Designing a small protein to bind an actinomycete N-acetyltransferase

A binder for this site on an actinomycete N-acetyltransferase had to satisfy several kinds of chemistry at once. An exposed strand offered backbone groups for hydrogen bonding, nonpolar side chains lay on either side of it, and the adjacent helix carried both positive and negative charges. Interface and outcome alike came from computation, so no structure or effect on binding described here was measured.

Target sequence: MTAVPLIGIRPARDDELAVVAALRWRWVAEKDGLPHRNRDEFVREFADWARAHAETHRCLVAVRDERVLGMAFLALTPRVPTPHDFSRICGDVQCVYVVPEARDSGVGGLLIEATLRLAAELGLERVTVHSSDRAIPAYLRHGFSVSKNLLQSELRIAVDVPANRTYS

Starting binder, 66 residues: MTEEELRAYAARELDAIIREIREVLSDDFEIEEVELRESDDGSSRFLVVWARHNGDDVVFMLDLDR

Structure prediction before any mutation:
């Protein structure tokens, strides 16, 4: 009995970055409604951005039958050296997204695992993620844990700025 | 499936699995790890195949029940 279909997860090719941009657009539209800008311009700008930042923002894609079904980004940040290590780098997982028609297939969890394996191959010291409430269980199932020593501060725009700024 | 059962399955199906992955990759690759997984409700079984291809780690998910 032959096992098919096959879903593969790998680094995105340069010619796939426009499709990745389209996935980013789709995700934002699903969450926040249709964005107030031209989609084709966004796609071109995003693809150019991803290409220019390929060294610091590694993109993985999930593909079936040559169709991109999902993506993940791993952002890399150099750390202040120690006397023992001048090559310290940490990672941050960003924009893990799987198209709705593939979400119940385990692809999202495998994207998370593939991202952590890439981080291990790159020798990253630590990988973090700022997750939505819904996605937390998937990160915990696939290699993440809560750390008491990783803190954040939410920074907000001051409401009482007297300029002609309109609240968005 | 137990680890022994997985190894026996992989041994019997190895050429077919390699052929399917080779069609996708269109190039040589080296299998590093094979895992058998079940969905949370036990209704589906998957092979997860970790491989090296052109200096990259890649992973394939093969649905065994389709």
């Amino acid at each position: 009995m032959t096992a098919v279909p096959l879903i593969g997860i790998r680094p995105a090719r340069d010619d796939e970055l426009a499709v990745v941009a389209a996935l980013r657009w789709r995700w934002v539209a699903e969450k926040d409604g249709l964005p107030h800008r031209n989609r084709d311009e966004f796609v071109r700008e995003f693809a150019d951005w991803a290409r220019a930042h390929a060294e610091t923002h590694r993109c993985l894609v999930a593909v079936r039958d040559e169709r991109v079904l999902g993506m993940a980004f791993l952002a890399l940040t150099p750390r202040v050296p120690t006397p023992h290590d001048f090559s310290r780098i940490c990672g941050d997982v960003q924009c893990v997204y799987v198209v709705p028609e593939a979400r119940d297939s385990g692809v999202g969890g495998l994207l998370i695992e593939a991202t952590l394996r890439l981080a291990a191959e790159l020798g990253l010291e630590r990988v973090t993620v700022h997750s939505s409430d819904r996605a937390i269980p998937a990160y915990l199932r696939h290699g993440f844990s809560v750390s008491k020593n990783l803190l954040q501060s939410e920074l907000r725009i001051a409401v009482d700025v007297p300029a002609n700024r309109t609240y968005s | 499936m137990t680890e022994e059962e997985l190894r026996a399955y992989a041994a019997r199906e190895l050429d077919a699995i390699i052929r399917e992955i080779r069609e996708v990759l269109s190039d040589d690759f080296e299998i590093e790890e094979v895992e058998l997984r079940e969905s949370d409700d036990g209704s589906s079984r998957f092979l997860v195949v970790w491989a090296r291809h052109n200096g990259d780690d890649v992973v394939f998910m093969l649905d065994l029940d389709r």

In the starting model, the binder's third strand paired with the target's strand, Val59 and Met61 forming backbone hydrogen bonds to target Ile9 and Ile7. Binder Trp50 lay against the target helix, where binder Glu33, Arg37 and Arg52 made salt bridges with Arg117, Glu113 and Glu121, respectively. Each mutant was made from, and compared with, the best binder so far, called the reference.

The mutant F60T/L64M was predicted to weaken binding. In the binder's third strand, Phe60 had covered target Leu6 and Gly8, whereas threonine only grazed Pro5, Ile7 and Gly8. The binder's loop residue Met64 brushed target Met1, and the pose shifted. Glycine leaves room for a broad ring, which a small polar residue probably could not fill.

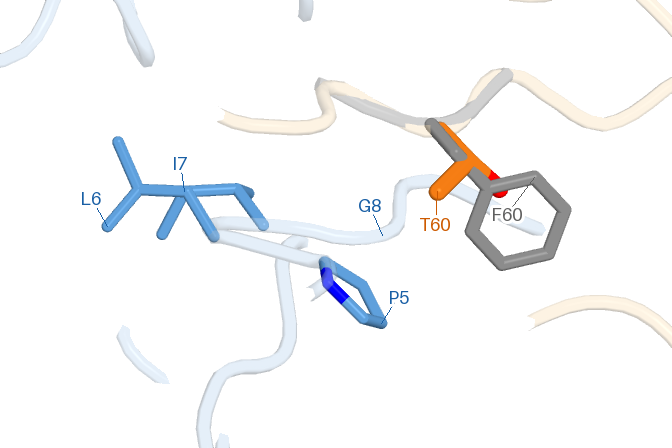
F60T beside target Pro5, Leu6, Ile7 and Gly8, with the old side chain in gray, the new one in orange and target residues in blue. The close-ups each come from a single predicted structure, whose polar contacts are dashed; the discussion ignores those that don't recur across predictions.

With R37E/F60I, predicted binding was much weaker, and the model could not place the binder reliably. The first change put a negative charge where Arg37, in the binder's first strand, had paired with target Glu113; the second removed the ring over target Leu6 and Gly8. Repulsion and poorer packing were both plausible, but there were no trustworthy new contacts to distinguish them.

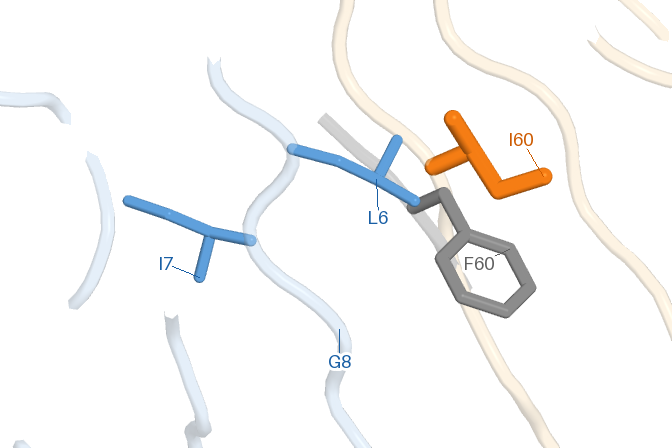
F60I, laid onto the earlier design's pose, near target Leu6, Ile7 and Gly8.

D57L/F60Y left predicted binding about the same and was not retained. Asp57, in the binder's third strand, had been close to the similarly charged target Glu121, while leucine leaned against target Arg117. Tyrosine preserved the ring contact with target Leu6 and Gly8. Removing an apparent repulsion thus brought no net benefit in this pairing.

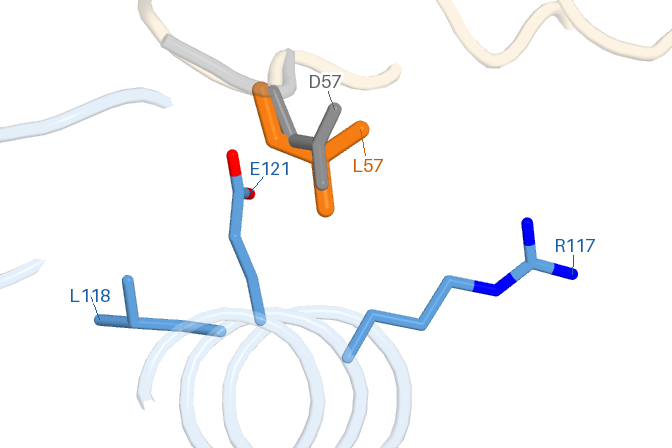
D57L near target Arg117, Leu118 and Glu121.

For V48I/F60W, the modelled interface was essentially unchanged, as was the reference. Isoleucine in the binder's second strand met target Leu110 just as valine had, and binder Trp50 now reached that leucine too. The new tryptophan covered target Leu6 and Gly8, suggesting that this surface accepted a larger ring without rewarding it.

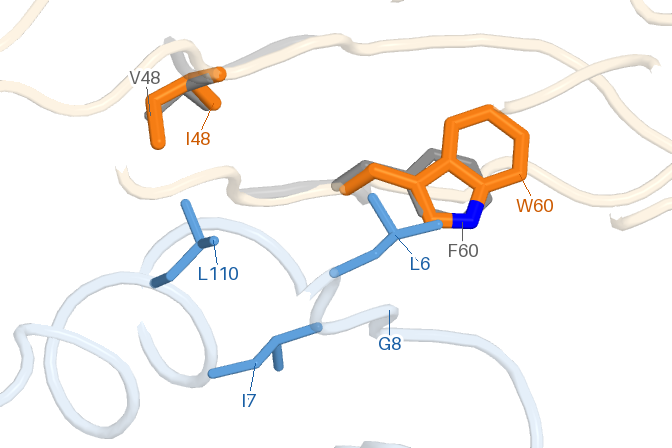
F60W and V48I with target Leu6, Ile7, Gly8 and Leu110.

The modelled interaction got weaker with F60M/M61K. Methionine at binder position 60 reached target Leu6 but not Gly8. Lys61 kept the backbone hydrogen bond to target Ile7 and the contact with Leu110, and added a hydrogen bond to the Ser105 backbone, but lost Met61's packing against Ile7 and Val107. The polar gain probably could not repay the loss of nonpolar contact.

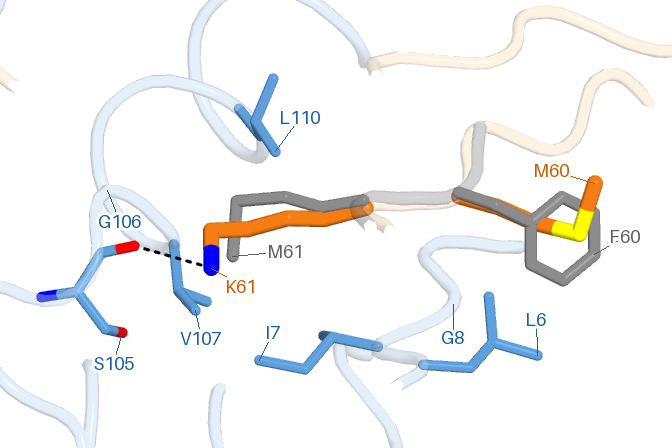
M61K and F60M among target Leu6, Ile7, Gly8, Ser105, Gly106, Val107 and Leu110.

W50M/L62I was predicted to weaken binding. From the binder's second strand, Trp50 had spanned target Glu113, Ala114 and Arg117; methionine reached only Arg117, and binder Glu33 lost its salt bridge to that residue. In the third strand, Ile62 kept leucine's contact with target Leu6 and added Val4. Losing the broad indole ring seemed the likelier cause.

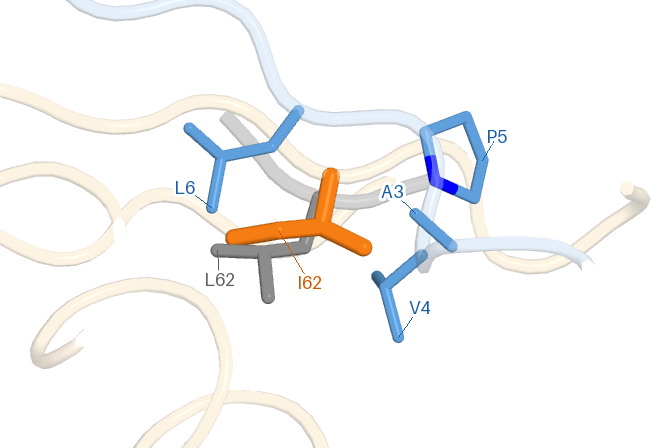
L62I beside target Ala3, Val4, Pro5 and Leu6.

E35Q/D57L was predicted to strengthen binding and became the reference. Glu35, in the binder's first strand, had sat near target Glu113, while neutral glutamine lightly touched Arg117. Binder Leu57 again exchanged a like-charge approach to target Glu121 for contact with Arg117. Elsewhere, binder Glu20 reached target Leu6 and binder Trp50 reached Leu110, although binder Glu32 came near Glu121. Relief of repulsion was a reasonable explanation. Since D57L had given no gain alongside F60Y, E35Q or the combination may have mattered more.

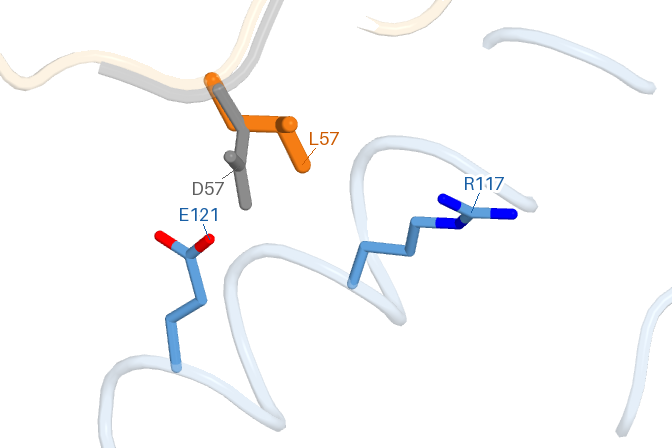
D57L with target Arg117 and Glu121.

The modelled interface deteriorated sharply with E13W/W50R. Arginine at binder position 50 formed a salt bridge with target Glu113, but brought its positive charge against Arg117 and gave up tryptophan's contacts with Leu110 and Ala114. In the binder helix, position 13 merely traded a faint contact with target Met1 for one with Val4. A salt bridge appeared to be a poor substitute for the ring.

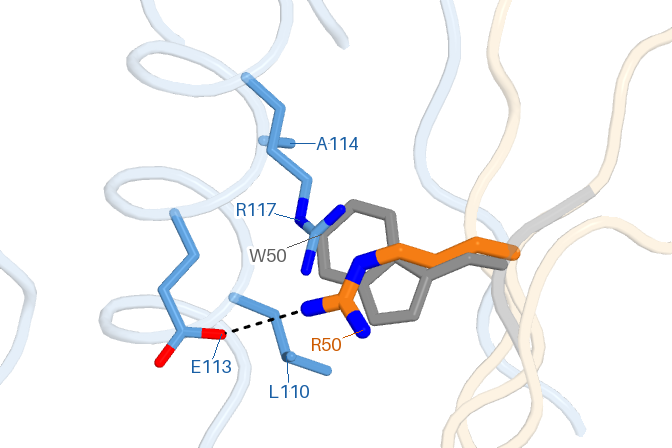
W50R facing target Leu110, Glu113, Ala114 and Arg117.

N54Q/F60Y made little difference to predicted binding and was set aside. Neither amide at binder loop position 54 made lasting contact with the target. Binder Tyr60 met both target Leu6 and Gly8, where phenylalanine in this reference met only Gly8, consistent with aromatic rings being roughly interchangeable there.

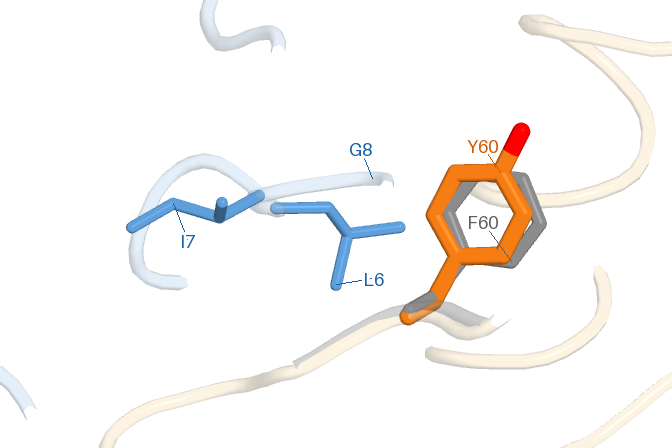
F60Y over target Leu6, Ile7 and Gly8.

Predicted binding was far weaker for I21H/E33A. Alanine in the binder's first strand abolished the salt bridge to target Arg117, and histidine in the helix lost isoleucine's slight contact with target Leu6. Binder Glu20, Trp50 and Val59 also lost packing against target Leu6, Leu110 and Ile9, respectively. Either the missing charge pair or a disturbed helix could have loosened the fit.

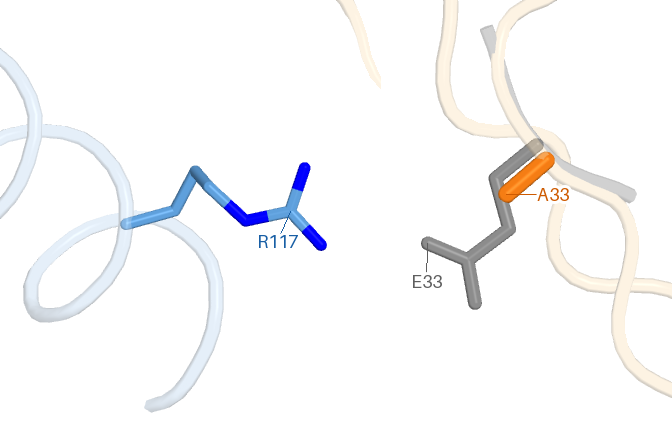
E33A opposite target Arg117.

With D40P/S44P the modelled interface improved, and both changes were carried forward. Neither proline, both in a binder loop, had steady contact with the target, and Asp40's salt bridge to target Arg141 was lost. Binder Met61 gained packing against target Val107 at the expense of Ile7, while binder Glu20 left Leu6. These contacts did not explain the gain. Proline restricts the backbone and may have stabilized a suitable loop shape.

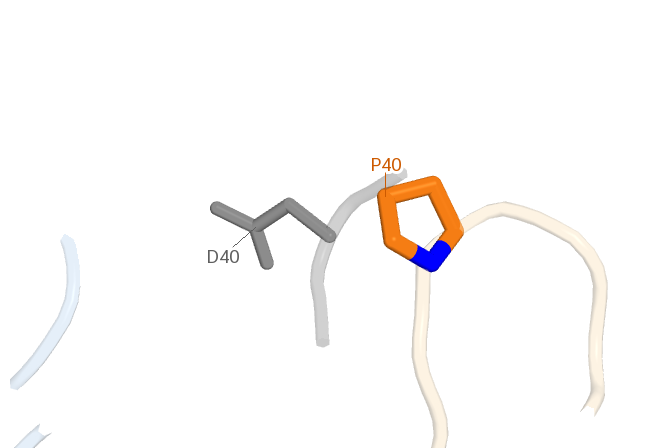
D40P, with the old binder laid onto the new pose and no target residue close enough to be drawn.

D27S/F46Y made the modelled interaction weaker. Phe46, in the binder's second strand, had rested against target Ser105, whereas tyrosine only skimmed Gly106. Binder loop position 27 stayed clear of the target with either side chain. The added hydroxyl may have displaced the ring, although binder Met61 did regain contact with target Ile7.

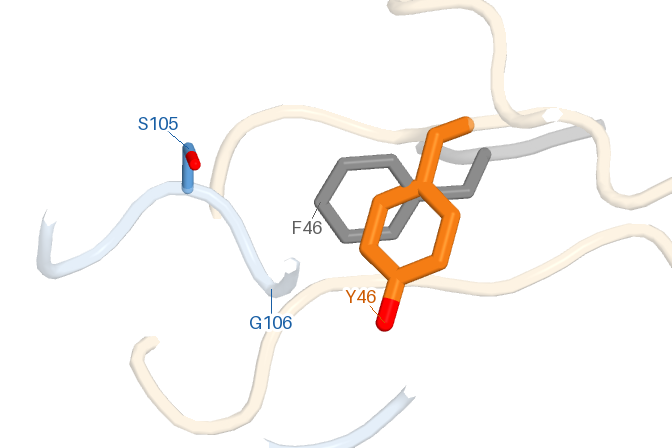
F46Y near target Ser105 and Gly106.

I17V/V24I was predicted to strengthen binding, giving a new reference. Both changes lay in the binder helix facing target Leu6. The smaller Val17 kept its contact, Ile24 packed firmly where valine had by then only grazed, and binder Glu20 returned to the same leucine. Redistributing nonpolar bulk probably let the helix fit around it more closely.

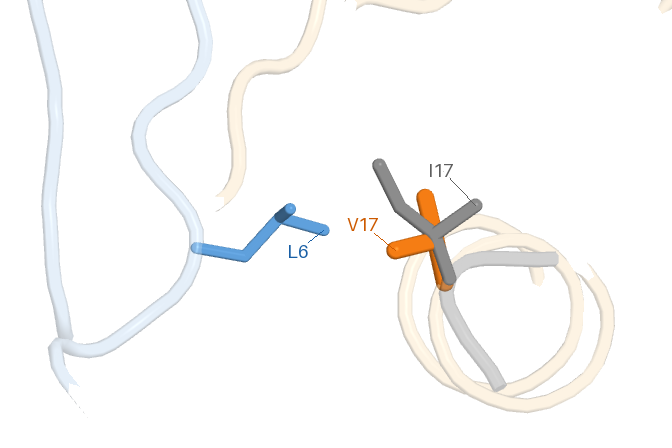
I17V beside target Leu6.

For R52S/V59L, predicted binding was much weaker. Serine in the binder's second strand could not replace Arg52's salt bridge to target Glu121. Binder Leu59 retained valine's backbone hydrogen bond to target Ile9 and its contacts with Ile9 and Leu110, but binder Met61 moved from target Gly106 and Val107 toward Ile7. The lost charge pair was an obvious suspect, though the bulkier leucine may also have disturbed the fit.

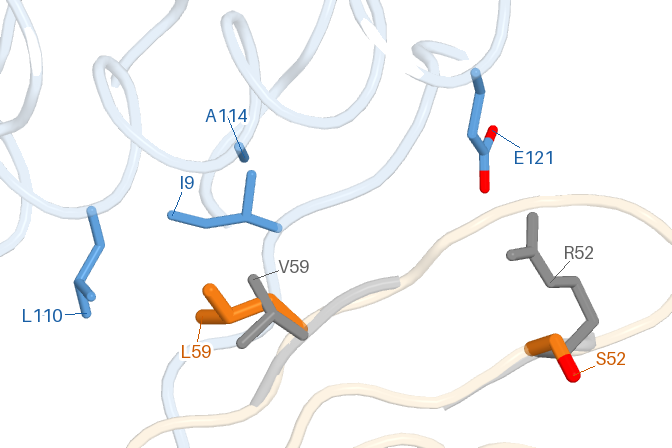
V59L and R52S with target Ile9, Leu110, Ala114 and Glu121.

V17S/I24L caused the modelled interface to deteriorate markedly. Both binder helix positions lost hold of target Leu6: Ser17 only brushed target Val4, and Leu24 made no lasting contact. Binder Phe46 also left target Ser105. Because leucine and isoleucine differ only in branching, shape as well as nonpolar character may have mattered here.

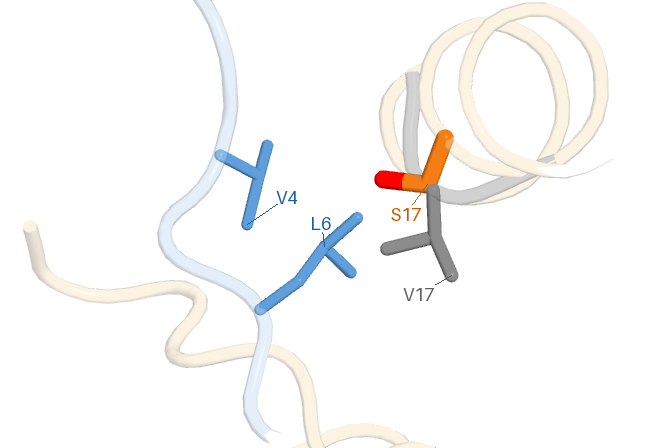
V17S near target Val4 and Leu6.

F46M/D63E was predicted to weaken binding. Methionine at binder position 46 made only glancing contact with target Ser105, and binder Met61 exchanged target Gly106 for Ile7. Neither acid at position 63, in the binder's third strand, engaged the target. As with tyrosine, the replacement seemed to fit this target loop less well than phenylalanine.

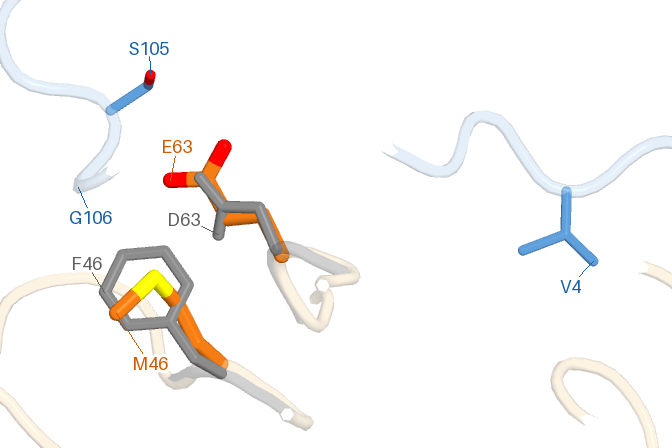
F46M and D63E with target Val4, Ser105 and Gly106.

The modelled interaction held steady with A16V/V58Q, which was not adopted. Val16 in the binder helix added a contact with target Val4 that alanine had lacked, and Gln58 in the third strand lay against target Arg10 as valine had. Position 58 apparently tolerated a polar side chain, and the added contact brought no net gain.

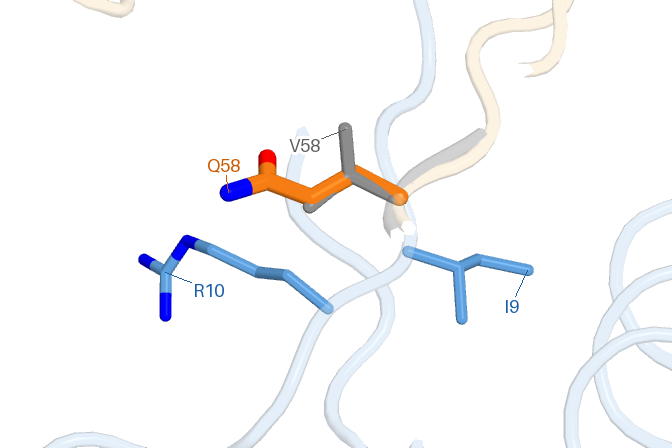
V58Q beside target Ile9 and Arg10.

With D56S/R66I, predicted binding was weaker. Ser56, in the binder's third strand, still met target Pro11 as aspartate had, while isoleucine at the binder's C terminus lost arginine's faint contact with target Thr2. These small differences offered no clear explanation.

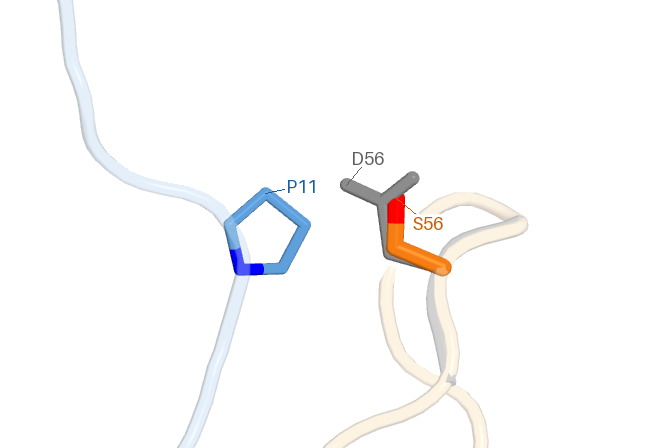
D56S next to target Pro11.

The best design overall therefore carried I17V/V24I/E35Q/D40P/S44P/D57L. Its predicted binding was far stronger than that of the starting binder, and its interface was modelled with confidence.

Final sequence: MTEEELRAYAARELDAVIREIREILSDDFEIEEVQLRESPDGSPRFLVVWARHNGDLVVFMLDLDR

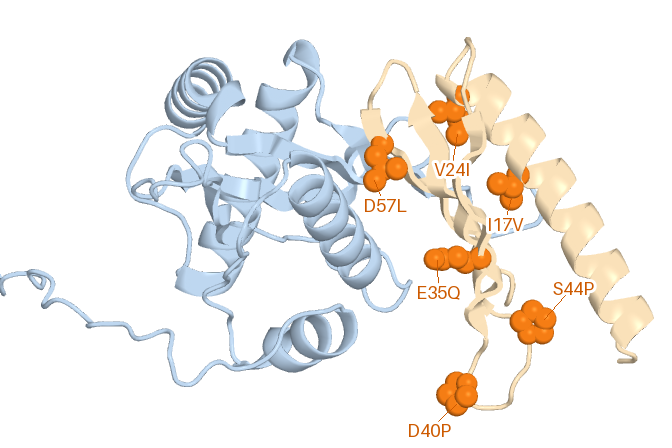
The whole final complex, with the target in pale blue, the binder in pale orange and side chains that differ from the start as orange spheres.

Because changes came in pairs, the preferences of individual positions remained inferences. The predictions favored a binder strand paired with target Ile7 and Ile9, with nonpolar Val59 and Met61 against target Leu110 and its neighbors. They favored an aromatic ring at binder position 60 over target Leu6 and Gly8, tryptophan at 50 across the target helix, and phenylalanine at 46 against target Ser105. Around target Leu6, the branched nonpolar side chains of binder Val17 and Ile24 gave the preferred fit, and the design also benefited from prolines at loop positions 40 and 44, taken together.

Along the target helix, the predictions favored matching the charges: binder Glu33 opposite Arg117, Arg37 opposite Glu113 and Arg52 opposite Glu121, with neutral residues at binder positions 35 and 57. They argued against placing acids beside the target's glutamates, removing those salt bridges, replacing the rings with small or flexible side chains, and giving up nonpolar packing at binder positions 50 or 61 for a new polar contact.